The target is the 16S rRNA (guanine(966)-N(2))-methyltransferase RsmD from the Terrabacteria group.

Target sequence: MKEAGRVIAGSARGTRLEAPGPATRPLADRVKETLFAILEPGLRGARVLDLYAGSGAAGIEALSRGASGATFVERDKAALAVIERNLARTKLGGPAVLIVRGSVASFLDRTPPLPAQRFDVVVLDPPYDDPAELLTTLGRLGRSDGHLRPGGRLVAKHFWRDAPPARIGLLASERVRRFGETALTFYRIEEDG

Starting minibinder: MKDYFNIEEIEDLLREYFPEDELDFWTIVVDLENENGLRYLYVGDTLFYFKNVDGKLELYDPR

Predicted starting complex, target first:
Amino acid sequence: MKEAGRVIAGSARGTRLEAPGPATRPLADRVKETLFAILEPGLRGARVLDLYAGSGAAGIEALSRGASGATFVERDKAALAVIERNLARTKLGGPAVLIVRGSVASFLDRTPPLPAQRFDVVVLDPPYDDPAELLTTLGRLGRSDGHLRPGGRLVAKHFWRDAPPARIGLLASERVRRFGETALTFYRIEEDG
Amino acid sequence: MKDYFNIEEIEDLLREYFPEDELDFWTIVVDLENENGLRYLYVGDTLFYFKNVDGKLELYDPR
């Protein structure tokens, strides 16, 4: 089994996660610890969106730490099967836990959710070899009628040299953290007006 | 009953009912505690139910 790390904290702490294949870089424990320490105050009861989900490690960590639900968006068949197996081994399924087979673009371009169905937290880790994909996805998420609720938070994982803009649509960067070649940019979506 | 959904089995089931070009986007709820054996998914915006019947997944219309 190719390993994608372990759940760091919460109800599934210590459970090993499977990786979808050799091309998938695991989210390093240090990066995951910092990411979720910053997000933690808002995770309990949160609806979480895991875009470019891969193994599902980010959404699964959020569920383990008390998120009320998670939506995993992934188009790769091997990754979808891995997300399912990781949810089973962590025992973190539930009526608000969804796997979406499709592109991130297709998911974000569909009918905007009702306000109660918007997400409190979005995590995205698009491939580093396509920085335009990161910008396009952030643009979709930064819309006032998009998938983030007002006051919601977003963290983008990216190559350190390809930092996204401090502002894109209603998204405003609050914090950037760097770990070698990886950086995390944290946004909050501002209300219009 | 299964404790989780097998993605490969769901895709095989969907191919029996839908042409390949309609299967590029679908959603499944992963409810591991649902004791009814009834599971559901969306293909596009259309809701479908399925369940395990004697070890085989079958698409189910509860109407």

All structures and binding outcomes here are computed predictions, and none comes from an experiment.

The first round makes p.Ile7Thr and p.Ile28Phe in the binder. Helical Ile7 rests against target Leu80, Ala81 and Glu84, while strand residue Ile28 pairs backbones with target Ile99. The variant shows greatly reduced predicted binding and has no reliable placement on the target. Threonine may be too small and polar for this patch, though either replacement could be responsible.

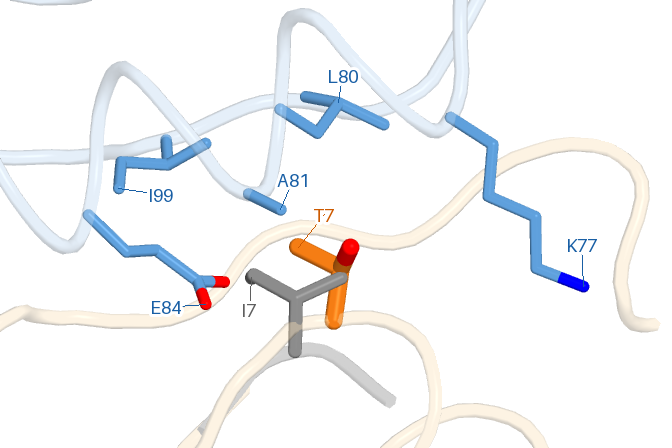
p.Ile7Thr near target Leu80, Ala81 and Glu84, with the old side chain gray, the new one orange and target residues blue. Each close-up shows one of several predicted models, with close polar atoms joined by dashes; the text goes by what most predictions agree on, which may be fewer bonds.

Next come p.Glu11Trp and p.Tyr40Thr. Binder Glu11 forms a salt bridge with target Lys77, and Tyr40 has no lasting contact. Modelled binding comes out weaker than for the running best, still the starting design. The binding arrangement becomes uncertain, perhaps because tryptophan cannot supply the negative charge that suits lysine.

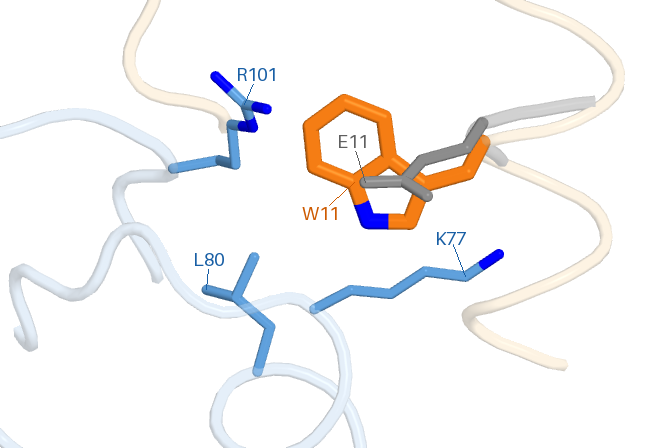
p.Glu11Trp overlaid on the earlier pose, near target Lys77, Leu80 and Arg101.

The third round combines p.Asn6Tyr and p.Asp31Asn. Binder Asn6 makes no steady contact, while Asp31 lies against the target loop at Gly94 and Pro95. If tested, the variant should come out behind the running best. No dependable pose emerges, and the earlier contacts do not explain why.

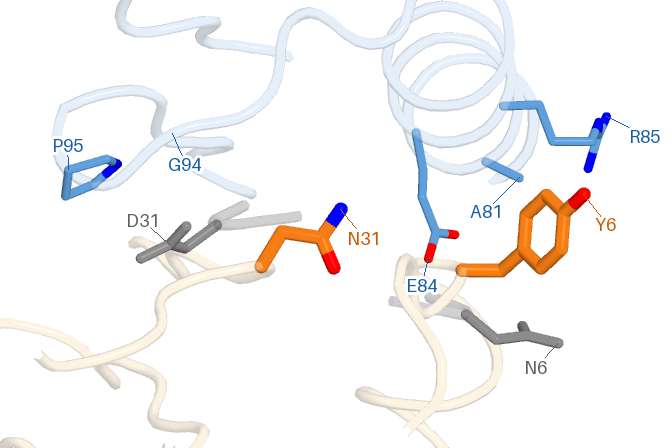
p.Asp31Asn and p.Asn6Tyr overlaid on the earlier pose, with target Glu84, Gly94 and Pro95.

Round four brings p.Ile7Leu, p.Asp24Leu and p.Asp45Glu. Binder Ile7 sits on the target helix, Asp24 hydrogen-bonds through its backbone to target Arg101, and Asp45 grazes target Arg110. The variant is predicted to bind about as well as the running best, which stays. Leu7 keeps target Leu80 and Glu84 and trades Ala81 for Ile99, Leu24 preserves the backbone bond, and Glu45 makes no lasting contact. A similarly sized hydrophobic residue seems acceptable at position 7.

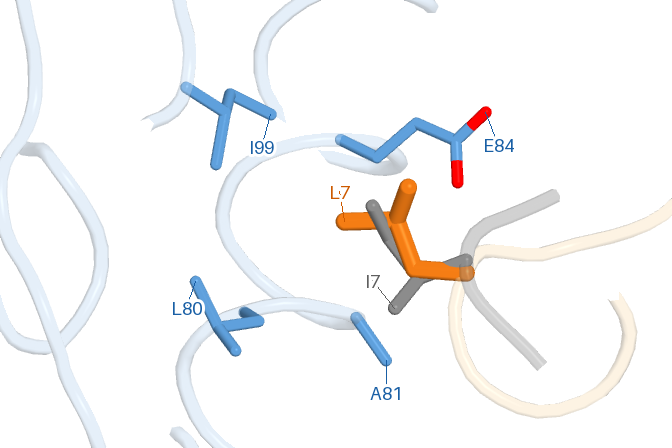
p.Ile7Leu beside target Leu80, Ala81, Glu84 and Ile99.

The following pair is p.Asn6Asp and p.Val30Ala. Binder Asn6 is free of the target, whereas Val30 touches target Leu87 and Ile99 and pairs backbones with Gly94 and Val97. Predicted binding goes up, and both replacements enter the running best. Ala30 keeps the backbone bonds and nestles against target Val97 and Ile99, while Asp6 remains unengaged. A smaller side chain may let the backbones settle together, although its effect is not isolated.

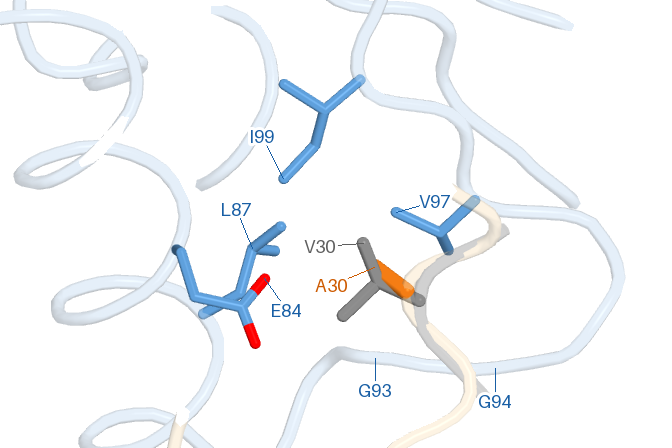
p.Val30Ala among target Leu87, Gly94, Val97 and Ile99.

Round six tries p.Thr27Val and p.Leu32Phe. Binder Thr27 lies on target Leu98 and Val100, and Leu32 now touches target Ala88. The variant shows essentially unchanged predicted binding and is set aside. Val27 keeps the same neighbors, and Phe32 spreads onto target Glu84, Leu87 and Gly93. Broader contact evidently need not bring a gain.

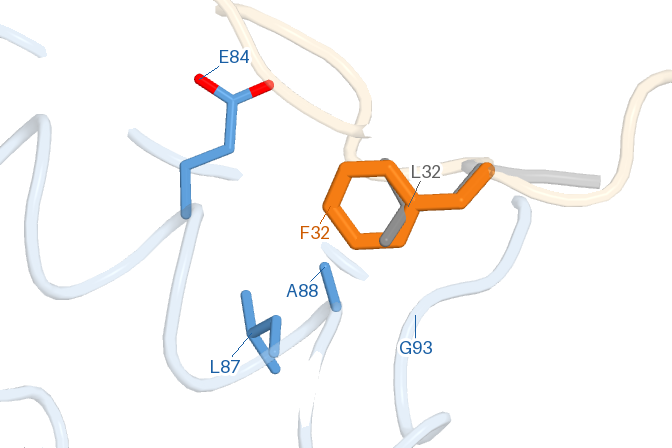
p.Leu32Phe beside target Glu84, Leu87, Ala88 and Gly93.

Then come p.Phe18Tyr, p.Thr27Val and p.Ile28Tyr. Binder Phe18 has no steady partner, Thr27 touches target Leu98 and Val100, and Ile28 offers only backbone pairing with target Ile99. Computed binding comes out stronger, so all three are carried forward. Tyr18 stays off the target and Val27 keeps its neighbors, but Tyr28 adds packing against target Ile99 and Glu84 and a hydrogen bond to Glu84. It is the likeliest contributor, since its ring and hydroxyl suit a hydrophobic surface bordered by an acid.

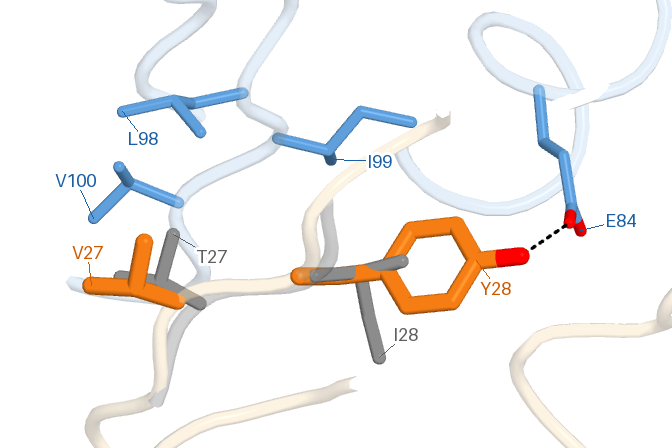
p.Ile28Tyr and p.Thr27Val with target Glu84, Leu98, Ile99 and Val100.

Round eight makes p.Glu33Asp and p.Leu57Val, at binder positions without steady target contact. The variant should come out ahead if tested, and it becomes the running best. Neither new residue engages the target, though binder Ile7 regains target Ala81 and Leu32 regains Lys91 and Gly93. Other contacts fade, so any benefit is probably indirect.

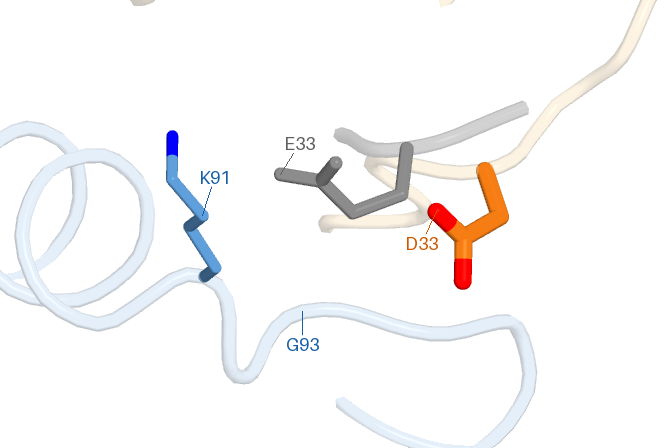
p.Glu33Asp near target Lys91 and Gly93.

Next are p.Asp3Tyr, p.Glu20Gln and p.Ala30Gly. Binder Asp3 brushes target Ala88, Glu20 now forms a salt bridge with target Lys77, and Ala30 touches target Val97 while bonding to the Gly94 and Val97 backbones. This variant is predicted to be much the weaker binder. Tyr3 only skims target Glu84, Gln20 loses the salt bridge, and Gly30 keeps just the backbone link to Val97. Lost charge and a more flexible loop could both contribute.

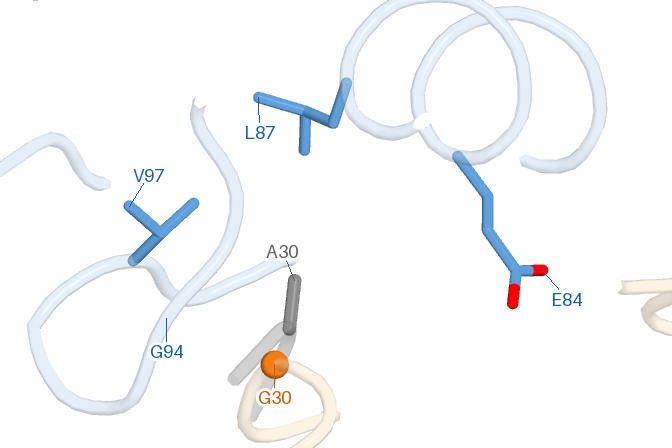
p.Ala30Gly near target Glu84, Leu87, Gly94 and Val97.

Round ten pairs p.Asp3Glu with p.Arg15Ile. Binder Asp3 lightly touches target Ala88, and Arg15 sits near the like charge of target Lys77. Predicted binding goes down. Neither new residue holds a target contact. Removing an apparent repulsion might be expected to help, and the contacts leave the decline unexplained.

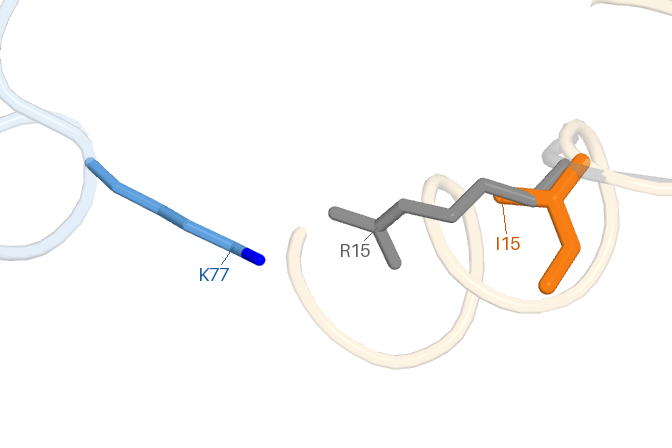
p.Arg15Ile near target Lys77.

Round eleven introduces p.Arg15Lys, p.Leu23Phe and p.Ala30Ile. Binder Arg15 neighbors target Lys77, Leu23 now makes a backbone hydrogen bond to target Arg101, and Ala30 sits against target Val97. The variant shows sharply reduced predicted binding and cannot be placed with confidence. Crowding by isoleucine would fit the earlier gain when valine gave way to alanine, but the other replacements may matter too.

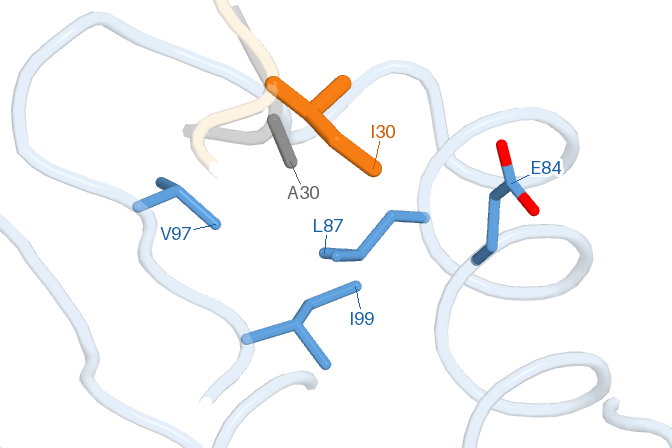
p.Ala30Ile among target Glu84, Leu87, Val97 and Ile99.

The next round makes p.Trp26Ile and p.Val29Leu in the binder's pairing strand. Trp26 covers target Leu80, Ile99 and Arg101 and pairs backbones with Arg101, while Val29 touches target Pro95 and Leu98. Modelled binding comes out far weaker than for the running best. Ile26 retains only Arg101, Leu29 only Leu98, and binder Tyr28 loses its hold on target Glu84. Tryptophan's broad ring probably bridges the target's helix and strand in a way isoleucine cannot.

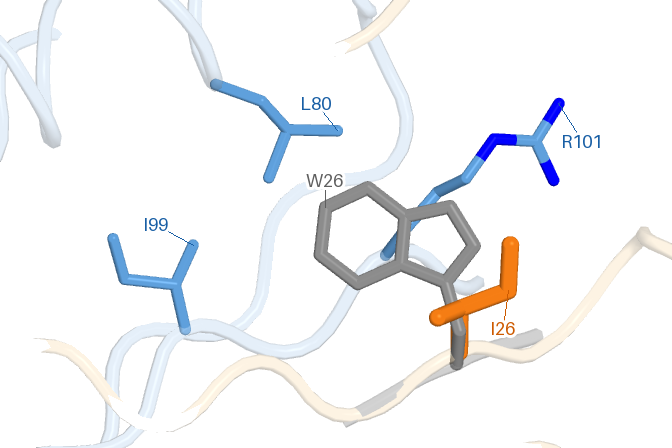
p.Trp26Ile with target Leu80, Ile99 and Arg101.

Round thirteen applies p.Trp26Phe and p.Tyr28Phe. Binder Trp26 spans target Leu80, Ile99 and Arg101, and Tyr28 lies on target Ile99 while hydrogen-bonding to Glu84. If tested, the variant should fall far behind the running best. Phe26 loses Leu80 and Ile99, and Phe28 keeps its packing but has no hydroxyl for Glu84. Aromatic character alone appears insufficient, though the two losses cannot be separated.

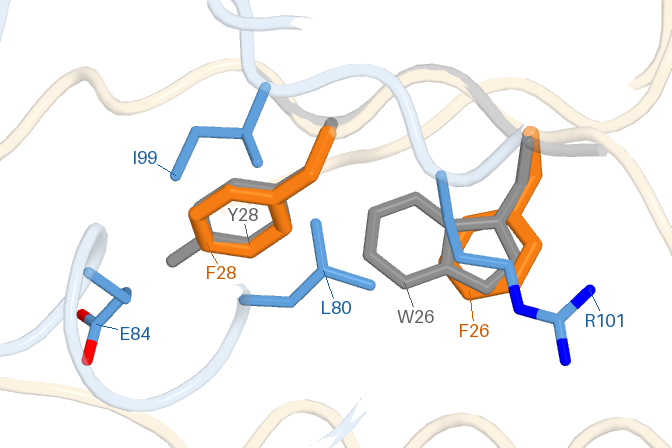
p.Tyr28Phe and p.Trp26Phe with target Leu80, Glu84, Ile99 and Arg101.

After this come p.Ile7Val, p.Glu20Leu and p.Leu23Ala. Binder Ile7 contacts target Leu80, Ala81 and Glu84, Glu20 pairs with target Lys77, and the Leu23 backbone bonds to target Arg101. The variant is predicted to be a far weaker binder, with no trustworthy pose. Shrinking residue 7 and neutralizing residue 20 each echo an earlier setback, so either is a plausible cause.

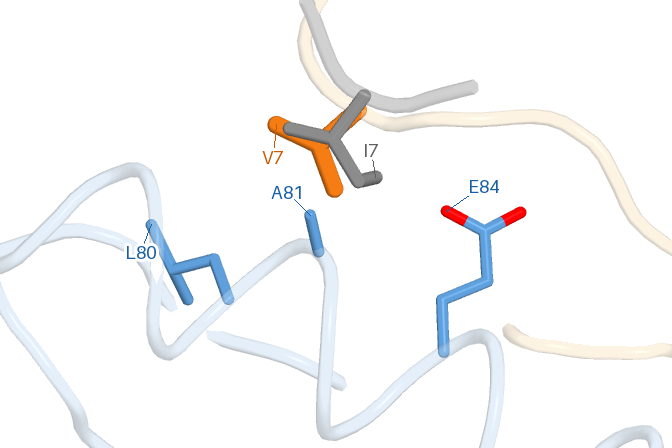
p.Ile7Val beside target Leu80, Ala81 and Glu84.

Round fifteen combines p.Glu11Val, p.Ala30Ser and p.Leu32Met. Binder Glu11 now forms a salt bridge with target Arg101, Ala30 bonds to the backbones of target Gly94 and Val97, and Leu32 touches target Ala88, Lys91 and Gly93. Predicted binding goes down steeply, and the complex has no well-defined arrangement. As in round two, losing the acid at position 11 is a suspect.

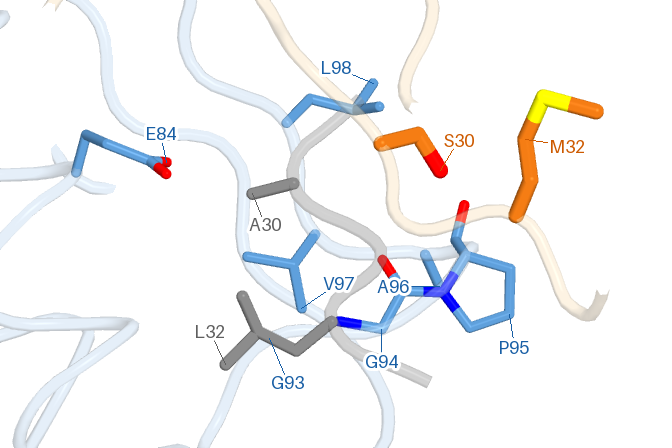
p.Ala30Ser and p.Leu32Met overlaid on the earlier pose, near target Glu84, Gly93, Gly94 and Val97.

Round sixteen makes p.Ala30Ser, p.Tyr40Lys and p.Thr46Asp. Binder Ala30 adjoins target Gly94 and Val97, while Tyr40 and Thr46 have no steady partners. The variant shows improved predicted binding and becomes the running best. Ser30 preserves the backbone pairing and adds a hydrogen bond to target Glu84, whereas Lys40 and Asp46 stay unengaged. That bond may explain the gain, and the previous round's decline probably did not stem from serine alone.

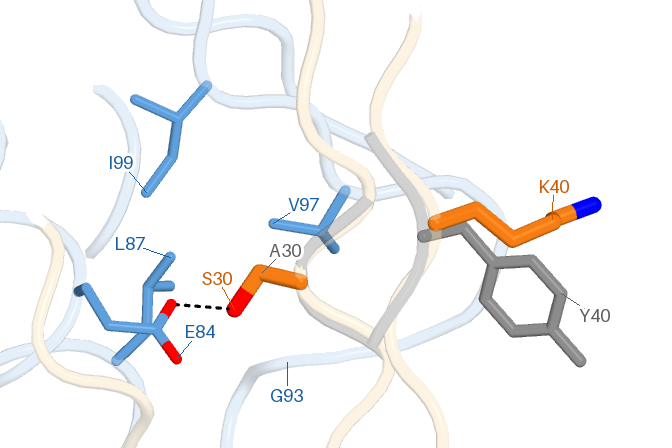
p.Ala30Ser and p.Tyr40Lys, with target Glu84, Leu87, Val97 and Ile99.

Round seventeen tries p.Glu8Val and p.Leu41Ala. Binder Glu8 now lies against target Lys77 in a salt bridge, and Leu41 has no lasting target contact. Computed binding comes out weaker than for the running best. Val8 merely grazes target Lys77 and Ala81, and Ala41 stays clear. The missing charge pair is a likely cause, although alanine could also loosen the binder's fold.

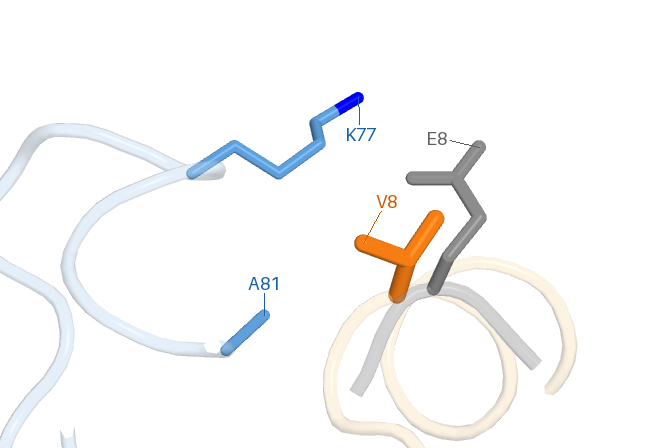
p.Glu8Val near target Lys77 and Ala81.

The best design overall comes from round sixteen and is predicted to bind far better than the start, with a confidently modelled interface. It carries p.Asn6Asp, p.Phe18Tyr, p.Thr27Val, p.Ile28Tyr, p.Val30Ser, p.Glu33Asp, p.Tyr40Lys, p.Thr46Asp and p.Leu57Val.

Final sequence: MKDYFDIEEIEDLLREYYPEDELDFWVYVSDLDNENGLRKLYVGDDLFYFKNVDGKVELYDPR

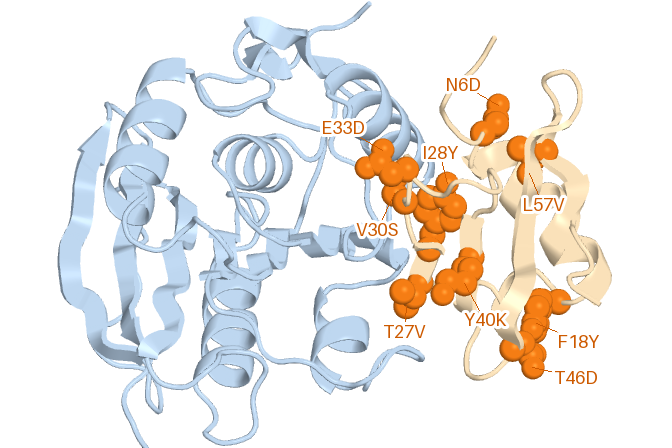
The final complex, with the target pale blue, the binder pale orange and side chains that differ from the start as orange spheres.

For this target, the predictions favor a binder whose residues 26 to 30 pair backbones with target Arg101, Ile99, Val97 and Gly94. They favor tryptophan at binder position 26 to cover target Leu80 and Ile99, tyrosine at 28 and a small residue such as serine at 30 to hydrogen-bond with target Glu84, and isoleucine or leucine at 7 against the target helix. Binder Phe25 and Val27 provide hydrophobic cover around target Val100, and acids at binder positions 8, 11 and 20 suit the basic patch of target Lys77 and Arg101.

The predictions disfavor removing those acids, shrinking binder residue 7 or 26, placing phenylalanine at 28, and using glycine or a bulky branched residue at 30. Every round changes several residues together, so each of these preferences remains an inference.